# Mutating a minibinder against an archaeal phosphoesterase

The starting design is a 69-residue minibinder that lays its last β-strand alongside a strand of its target, a phosphoesterase from a Candidatus Helarchaeota archaeon. Every structure and binding outcome here is computed, not measured.

Target sequence: MGNTIKLGLIADTHIPTRARELPARLFEIFRDVDHIIHAGDYVNYTVIEELQKIAPMTGCYGNMDPTILKNKLTKVATLKIEKRIIKVIHDLGWGSRIKKLQKSGQFDVLVYGHTHKPSIKKEKNLILINPGSAPNAFMTSNSVGILYITPENIDCEILNYHCLKAGGFLLP

Starting binder: QLQLLEKYIREEREGGKVRIIIPISYLKERRDEEGGRRVPVERHLLIQLTFNEDSDDPDDIKRTVTLSN

Co-folded model of the target and the binder:
Amino acid sequence: MGNTIKLGLIADTHIPTRARELPARLFEIFRDVDHIIHAGDYVNYTVIEELQKIAPMTGCYGNMDPTILKNKLTKVATLKIEKRIIKVIHDLGWGSRIKKLQKSGQFDVLVYGHTHKPSIKKEKNLILINPGSAPNAFMTSNSVGILYITPENIDCEILNYHCLKAGGFLLP
Amino acid sequence: QLQLLEKYIREEREGGKVRIIIPISYLKERRDEEGGRRVPVERHLLIQLTFNEDSDDPDDIKRTVTLSN
């Protein structure tokens, strides 16, 4: 087995509104993932194109995304890997949307965004994970997530890193 | 790097429901668990979009992606 399936988790990229480009370190972190999940607020379609150079992507749209992206994505996305079900939604709506999703069936992982705050909450039968914002022009810290899936187990982590500012000391 | 091998698009219509089915096969280089060499691995995606033919609600569209070896 090349037996662990690795998923890159990313959200709230806000390009170009809050940063000009995805940071170069992201491409090294995601180099060997099997799939990428983007939990919304891209905001330019170029984010999808750049991520798809690394791995296939599944995504939902967020509240800041333009109509052209909302038409190409869905509010909720489902990814099935092994016997695991992963739901992707941008905004939890104070938790009420978790309840609505649970009415449609059980799932093992919920990936979300919106708050820009990385978080992992593990319950008995559900992992809630927000990868944070990547990139974030307002803050020095940026984060993504990795989800590890085997037939026996699900594990996850948040990776924090410093973002190189677009334009640095040189104009583009 | 991704290399597309095959992609098909099928549509099924039944009882006022539409299901669009897109099987995709591709090669992706991946570092093996020994951490050494990158080797091409064939992967399969199945994308399914399901919606009611007469629906006005864009949230009626359900997207499911299945990843397998």

Binder residues 63, 65 and 67 form backbone hydrogen bonds with target Thr78 and Lys80. Binder Leu2, Tyr26 and Leu45 gather around target Pro56, while several binder arginines form salt bridges with target Asp32 and Asp34.

Each round mutates the incumbent, the best binder so far, and is compared with it.

## Round 1: p.Arg43Tyr + p.Ile61Thr

Predicted binding deteriorates sharply after these mutations, and the incumbent stays. Binder Arg43, on the fourth strand, forms a salt bridge with target Asp34 that neutral tyrosine cannot reproduce. Binder Ile61, in a loop, only grazes target Thr74, and threonine makes it smaller and more polar. The variant has no reliable placement, and either mutation could be responsible.

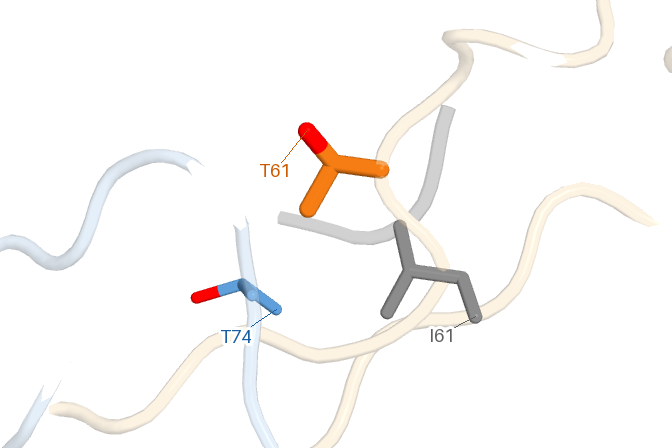
Binder p.Ile61Thr near target Thr74, overlaid on the incumbent's pose, with the old side chain gray, the new one orange and target residues blue. Each close-up shows one of several predicted models, with close polar atoms joined by dashes; the description keeps to bonds found in a majority of the models.

## Round 2: p.Arg63Pro + p.Leu67Glu

My guess from the prediction is that this pair greatly weakens binding, so it is dropped. Binder Arg63 pairs its backbone with target Thr78, and proline lacks the amide hydrogen that strand pairing uses. Glutamate puts a charge where binder Leu67 rests against hydrophobic target Ile81. Either could explain why no dependable complex emerges.

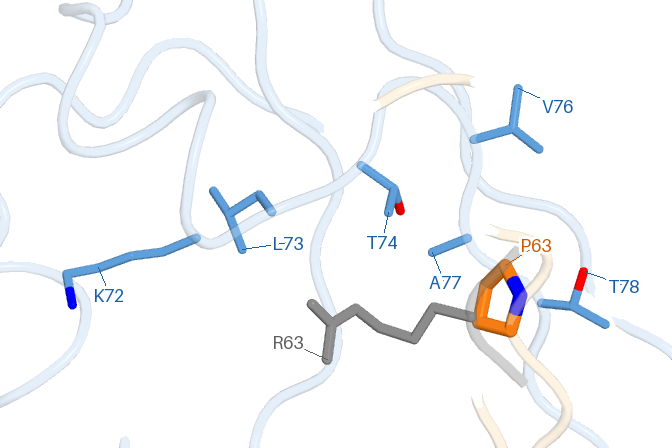
Binder p.Arg63Pro overlaid on the incumbent's pose, with target Lys72, Thr74, Ala77 and Thr78.

## Round 3: p.Val65Leu

In models of the complex, this variant binds far less favorably than the incumbent and is discarded. Binder Val65 sits midway along the paired strand, its backbone bonded to target Thr78 and Lys80 and its side chain against target Thr58 and Leu79. Leucine is also hydrophobic but reaches farther. With the variant's position unresolved, crowding is only an inference.

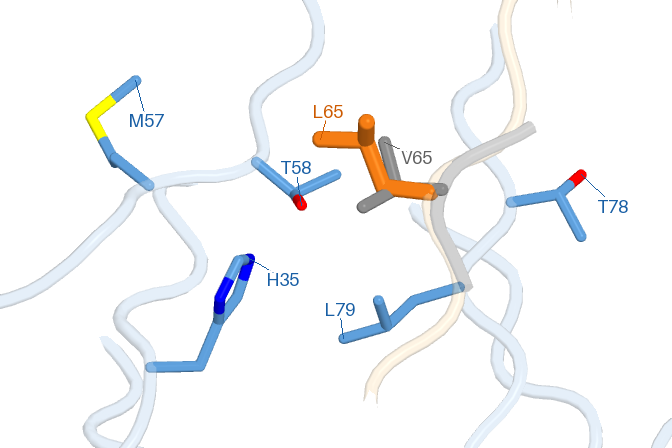
Binder p.Val65Leu among target His35, Thr58, Thr78 and Leu79.

## Round 4: p.Leu45Thr

Computed binding deteriorates severely after p.Leu45Thr, which is not kept. Binder Leu45, on the fourth strand, lies against the nonpolar ring of target Pro56. Shorter, more polar threonine probably covers that ring poorly, though the model offers no trustworthy arrangement to check.

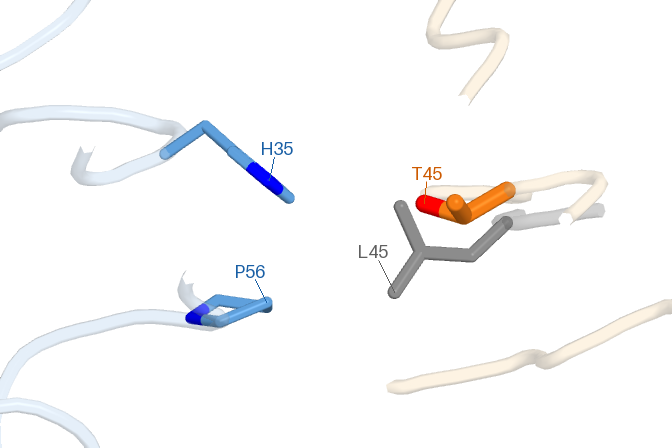
Binder p.Leu45Thr beside target His35 and Pro56.

## Round 5: p.Lys28Phe + p.Arg30Asn

I expect these mutations to weaken binding greatly, and the incumbent remains. On the third strand, binder Lys28 donates hydrogen bonds to the backbone of target Arg31, Val33 and Ile54, which phenylalanine's ring cannot do. Binder Arg30 reaches the backbone of target Gly2 and Thr4 and forms a salt bridge with target Asp34; asparagine is shorter and uncharged. The variant docks unconvincingly, and the two effects cannot be separated.

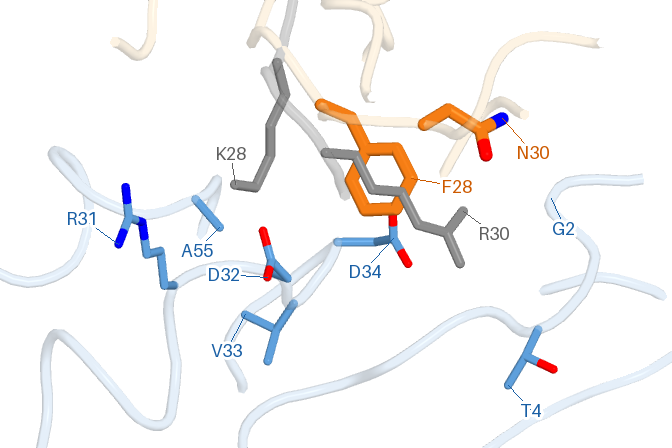
Binder p.Lys28Phe + p.Arg30Asn overlaid on the incumbent's pose, with target Gly2, Thr4, Arg31, Val33 and Asp34.

## Round 6: p.Val65Met

The modelled variant binds much less favorably than the incumbent and is set aside. Methionine is flexible, yet it too finds no reliable fit where valine meets target Thr58 and Leu79. Like leucine, it is longer than valine and lacks its strand-favoring β-branch, so size or backbone preference could matter.

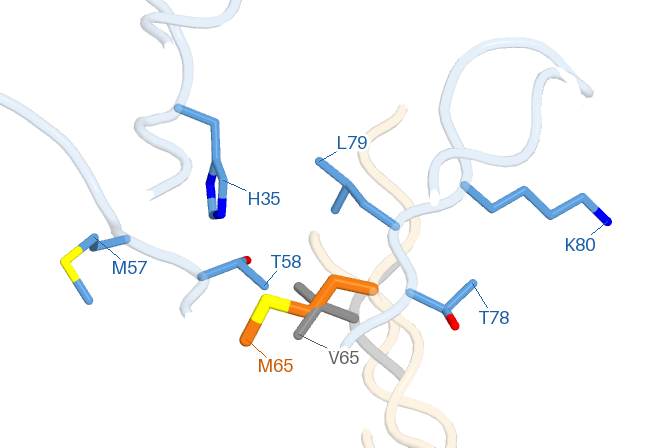
Binder p.Val65Met among target His35, Thr58, Leu79 and Lys80.

## Round 7: p.Ile61Asn

Predicted binding deteriorates steeply after p.Ile61Asn, so isoleucine stays. No credible complex results, which the loss of a faint contact with target Thr74 hardly explains. Perhaps a hydrophobic residue helps shape this binder loop ahead of the paired strand, which would also fit round 1.

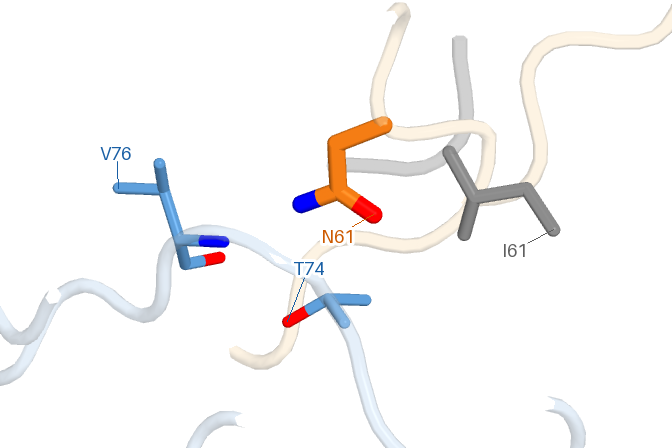
Binder p.Ile61Asn overlaid on the incumbent's pose, near target Thr74 and Val76.

## Round 8: p.Leu67Phe

My reading of the prediction is that p.Leu67Phe weakens binding, and it is left behind. Binder Leu67 ends the strand pairing at target Lys80 and leans on target Ile81. Phenylalanine keeps the hydrophobic character, but its rigid ring may fit less well. The variant's placement is too uncertain to tell.

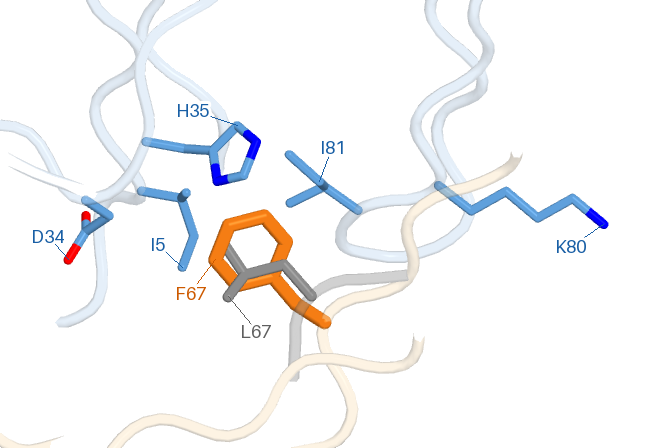
Binder p.Leu67Phe near target Ile5, His35, Lys80 and Ile81.

## Round 9: p.Asp59Leu + p.Val65Ile

In the computed complex, this variant binds less favorably than the incumbent, which holds its place. Binder Asp59, in a loop, skims target Tyr61 and Lys75, and leucine removes a charge that could complement that lysine. Isoleucine keeps valine's β-branch but adds a carbon near target Thr58 and Leu79. No well-defined complex emerges, and neither mutation can be singled out.

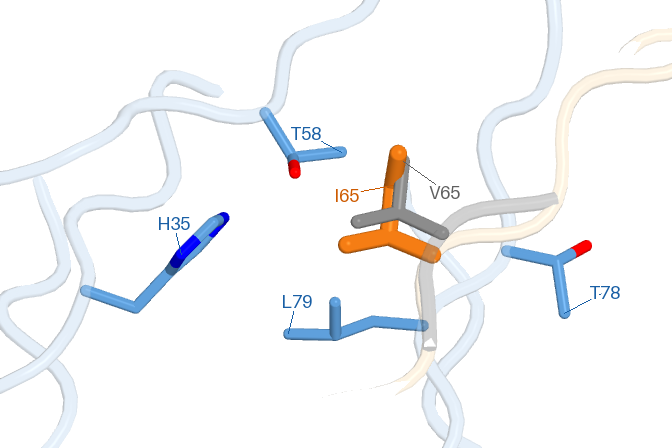
Binder p.Val65Ile with target His35, Thr58, Thr78 and Leu79.

## Round 10: p.Arg63Lys + p.Thr66Gly

Predicted binding remains comparable after this pair, so the incumbent is retained. Binder Lys63 only brushes target Thr74, Ala77 and Thr78, without arginine's steady hydrogen bonds, and binder Gly66 gives up most of threonine's contact with target Lys80. Binder Val65 loses target Leu79, while binder Leu67 gains target Asp34. Apparently neither original side chain is indispensable.

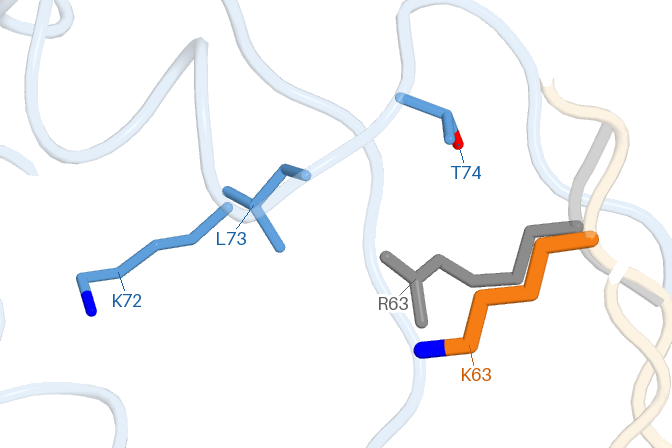
Binder p.Arg63Lys beside target Lys72, Leu73 and Thr74.

## Round 11: p.Glu42Arg

I expect p.Glu42Arg to strengthen binding, and this variant becomes the incumbent. Binder position 42, on the fourth strand, has no persistent target contact before or after, although binder Arg63 now settles against target Thr74. The contacts do not really explain the gain. Reversing the charge might suit the acidic patch at target Asp32 and Asp34 from a distance.

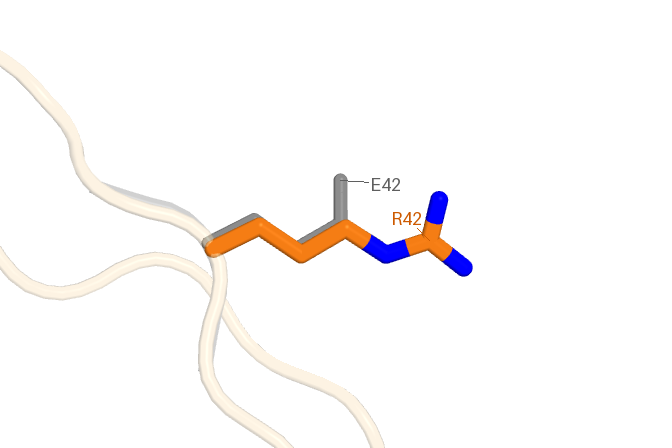
Binder p.Glu42Arg, with no target residue close enough to draw.

## Round 12: p.Val65Phe + p.Leu67Phe

As modelled, this variant binds far less favorably than the incumbent and is not pursued. Aromatic rings replace the compact side chains that meet target Thr58, Leu79 and Ile81, and the binder finds no dependable seat. Crowding is plausible, but p.Leu67Phe already fared poorly alone, so the share due to position 65 is unknown.

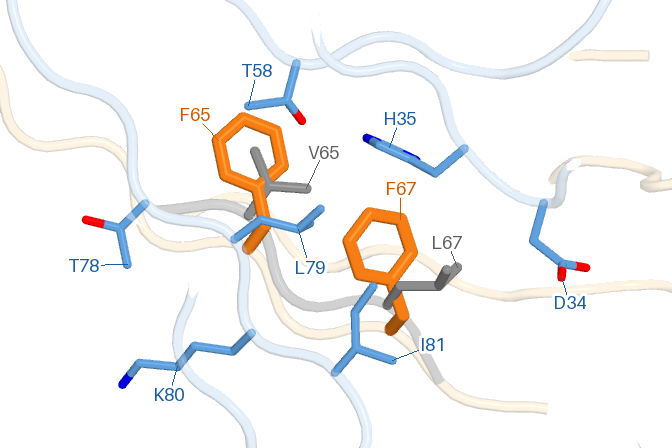
Binder p.Val65Phe + p.Leu67Phe overlaid on the incumbent's pose, with target Thr58, Leu79, Lys80 and Ile81.

## Round 13: p.Val65Ile

Computed binding deteriorates heavily after p.Val65Ile alone, so valine stays. Again the variant cannot be placed with assurance. Isoleucine shares valine's branching and liking for strands, so limited room beside target Thr58 and Leu79 is the simplest inference: every replacement tried here is larger than valine.

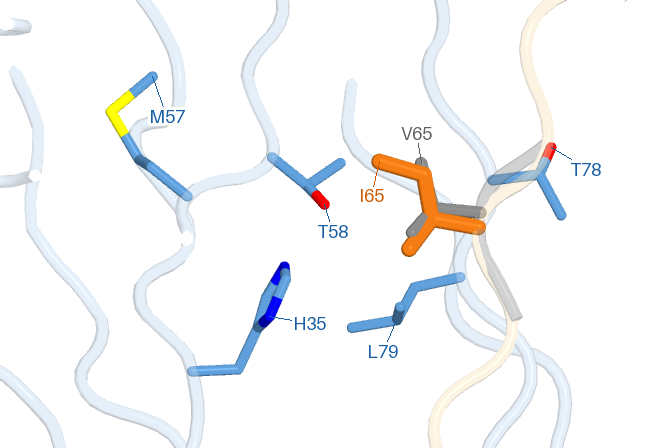
Binder p.Val65Ile among target His35, Met57, Thr58 and Leu79.

## Round 14: p.Phe51Arg + p.Arg63Gln

My guess from the models is that this pair strengthens binding, and both mutations carry forward. Binder Gln63 keeps the backbone pairing with target Thr78 and the contact with Thr74. It adds hydrogen bonds to target Thr74 and the Gly59 backbone, and touches target Ala77. A shorter amide that both donates and accepts seems to suit this polar spot.

Elsewhere, binder Lys28 gains contact with target Asp34 but loses its bond to target Arg31, while binder Leu2 and Val65 lose target Ile54 and Thr58, respectively. Binder position 51, on the fourth strand, makes no lasting target contact either way, yet may share the credit.

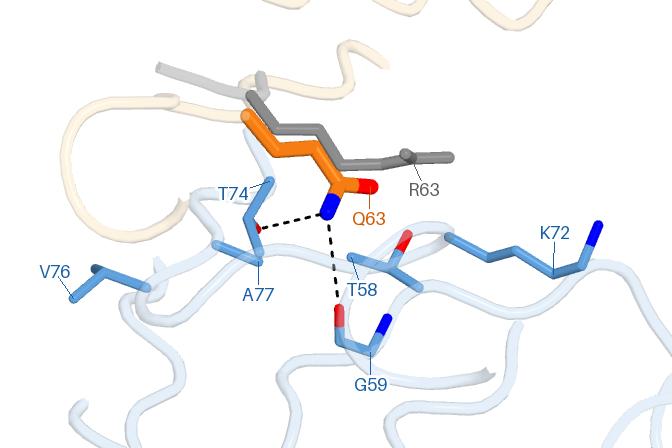
Binder p.Arg63Gln with target Gly59, Thr74 and Ala77.

## Round 15: p.Leu4Ile + p.Thr50Val

In the predicted complex, this variant binds more favorably than the incumbent and replaces it. Neither position, on the first and fourth strands respectively, steadily touches the target before or after. Binder Lys28 regains its bond to the target Arg31 backbone and leaves target Asp34, which binder Arg43 now lies against. The binder Arg31 backbone also bonds to target Asp32. The new β-branched, hydrophobic residues may steady the binder's sheet, but that is conjecture.

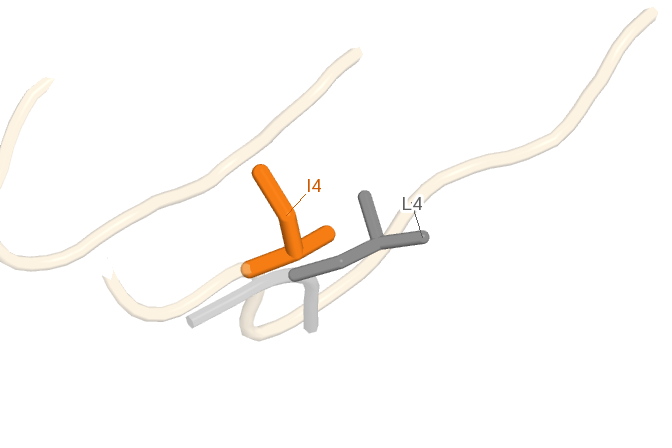
Binder p.Leu4Ile, with no target residue near enough to show.

## Round 16: p.Arg30Gln + p.Thr64Ile

Predicted binding deteriorates sharply after these mutations, and the incumbent stands. Binder Gln30 merely grazes target Asn3, giving up arginine's salt bridge with target Asp34, contact with Asp32 and bond to the Thr4 backbone. Binder Ile64, on the paired strand, keeps target Lys80 and adds Thr78. Binder Leu2 and Lys28 both lose target Ala55, and binder Lys28 loses its bond to target Ile54. Losing arginine is the likelier cause, though it is not isolated.

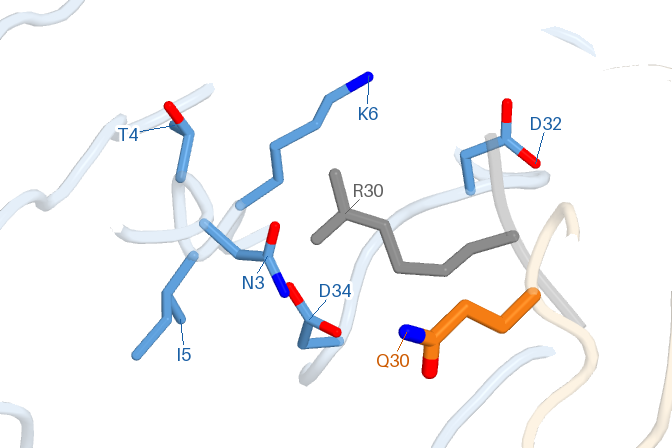
Binder p.Arg30Gln near target Asn3, Thr4, Asp32 and Asp34.

## What this target wants from a binder

The best design comes from round 15 and carries p.Leu4Ile + p.Glu42Arg + p.Thr50Val + p.Phe51Arg + p.Arg63Gln. It is predicted to bind far better than the start, with a confidently modelled interface.

Final binder: QLQILEKYIREEREGGKVRIIIPISYLKERRDEEGGRRVPVRRHLLIQLVRNEDSDDPDDIKQTVTLSN

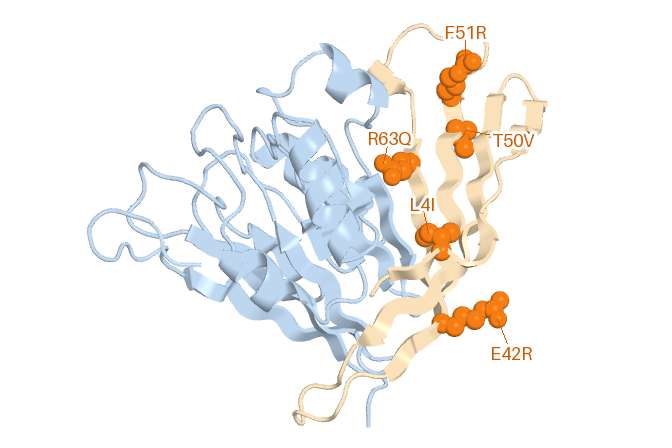
The final complex, with the target pale blue, the binder pale orange and side chains that differ from the start as orange spheres.

The predictions favor a binder strand paired with target Thr78 and Lys80, carrying compact valine at position 65 and leucine at 67. Glutamine fits at 63, although it arrives with a partner mutation. Binder Leu45 against target Pro56 and Ile61 in the loop are both worth preserving.

They also favor long, positive side chains: binder Lys28 for the target's exposed backbone, and binder Arg30 and Arg43 for target Asp34. That evidence comes only from paired mutations. Away from the interface, arginine at 42 helps, and the changes at 4, 50 and 51 accompany gains.

The predictions argue against anything larger than valine at 65, an aromatic ring at 67 and small polar residues at 45 or 61. More tentatively, they discourage proline in the paired strand and removing the positive charges that face the target's acidic patch.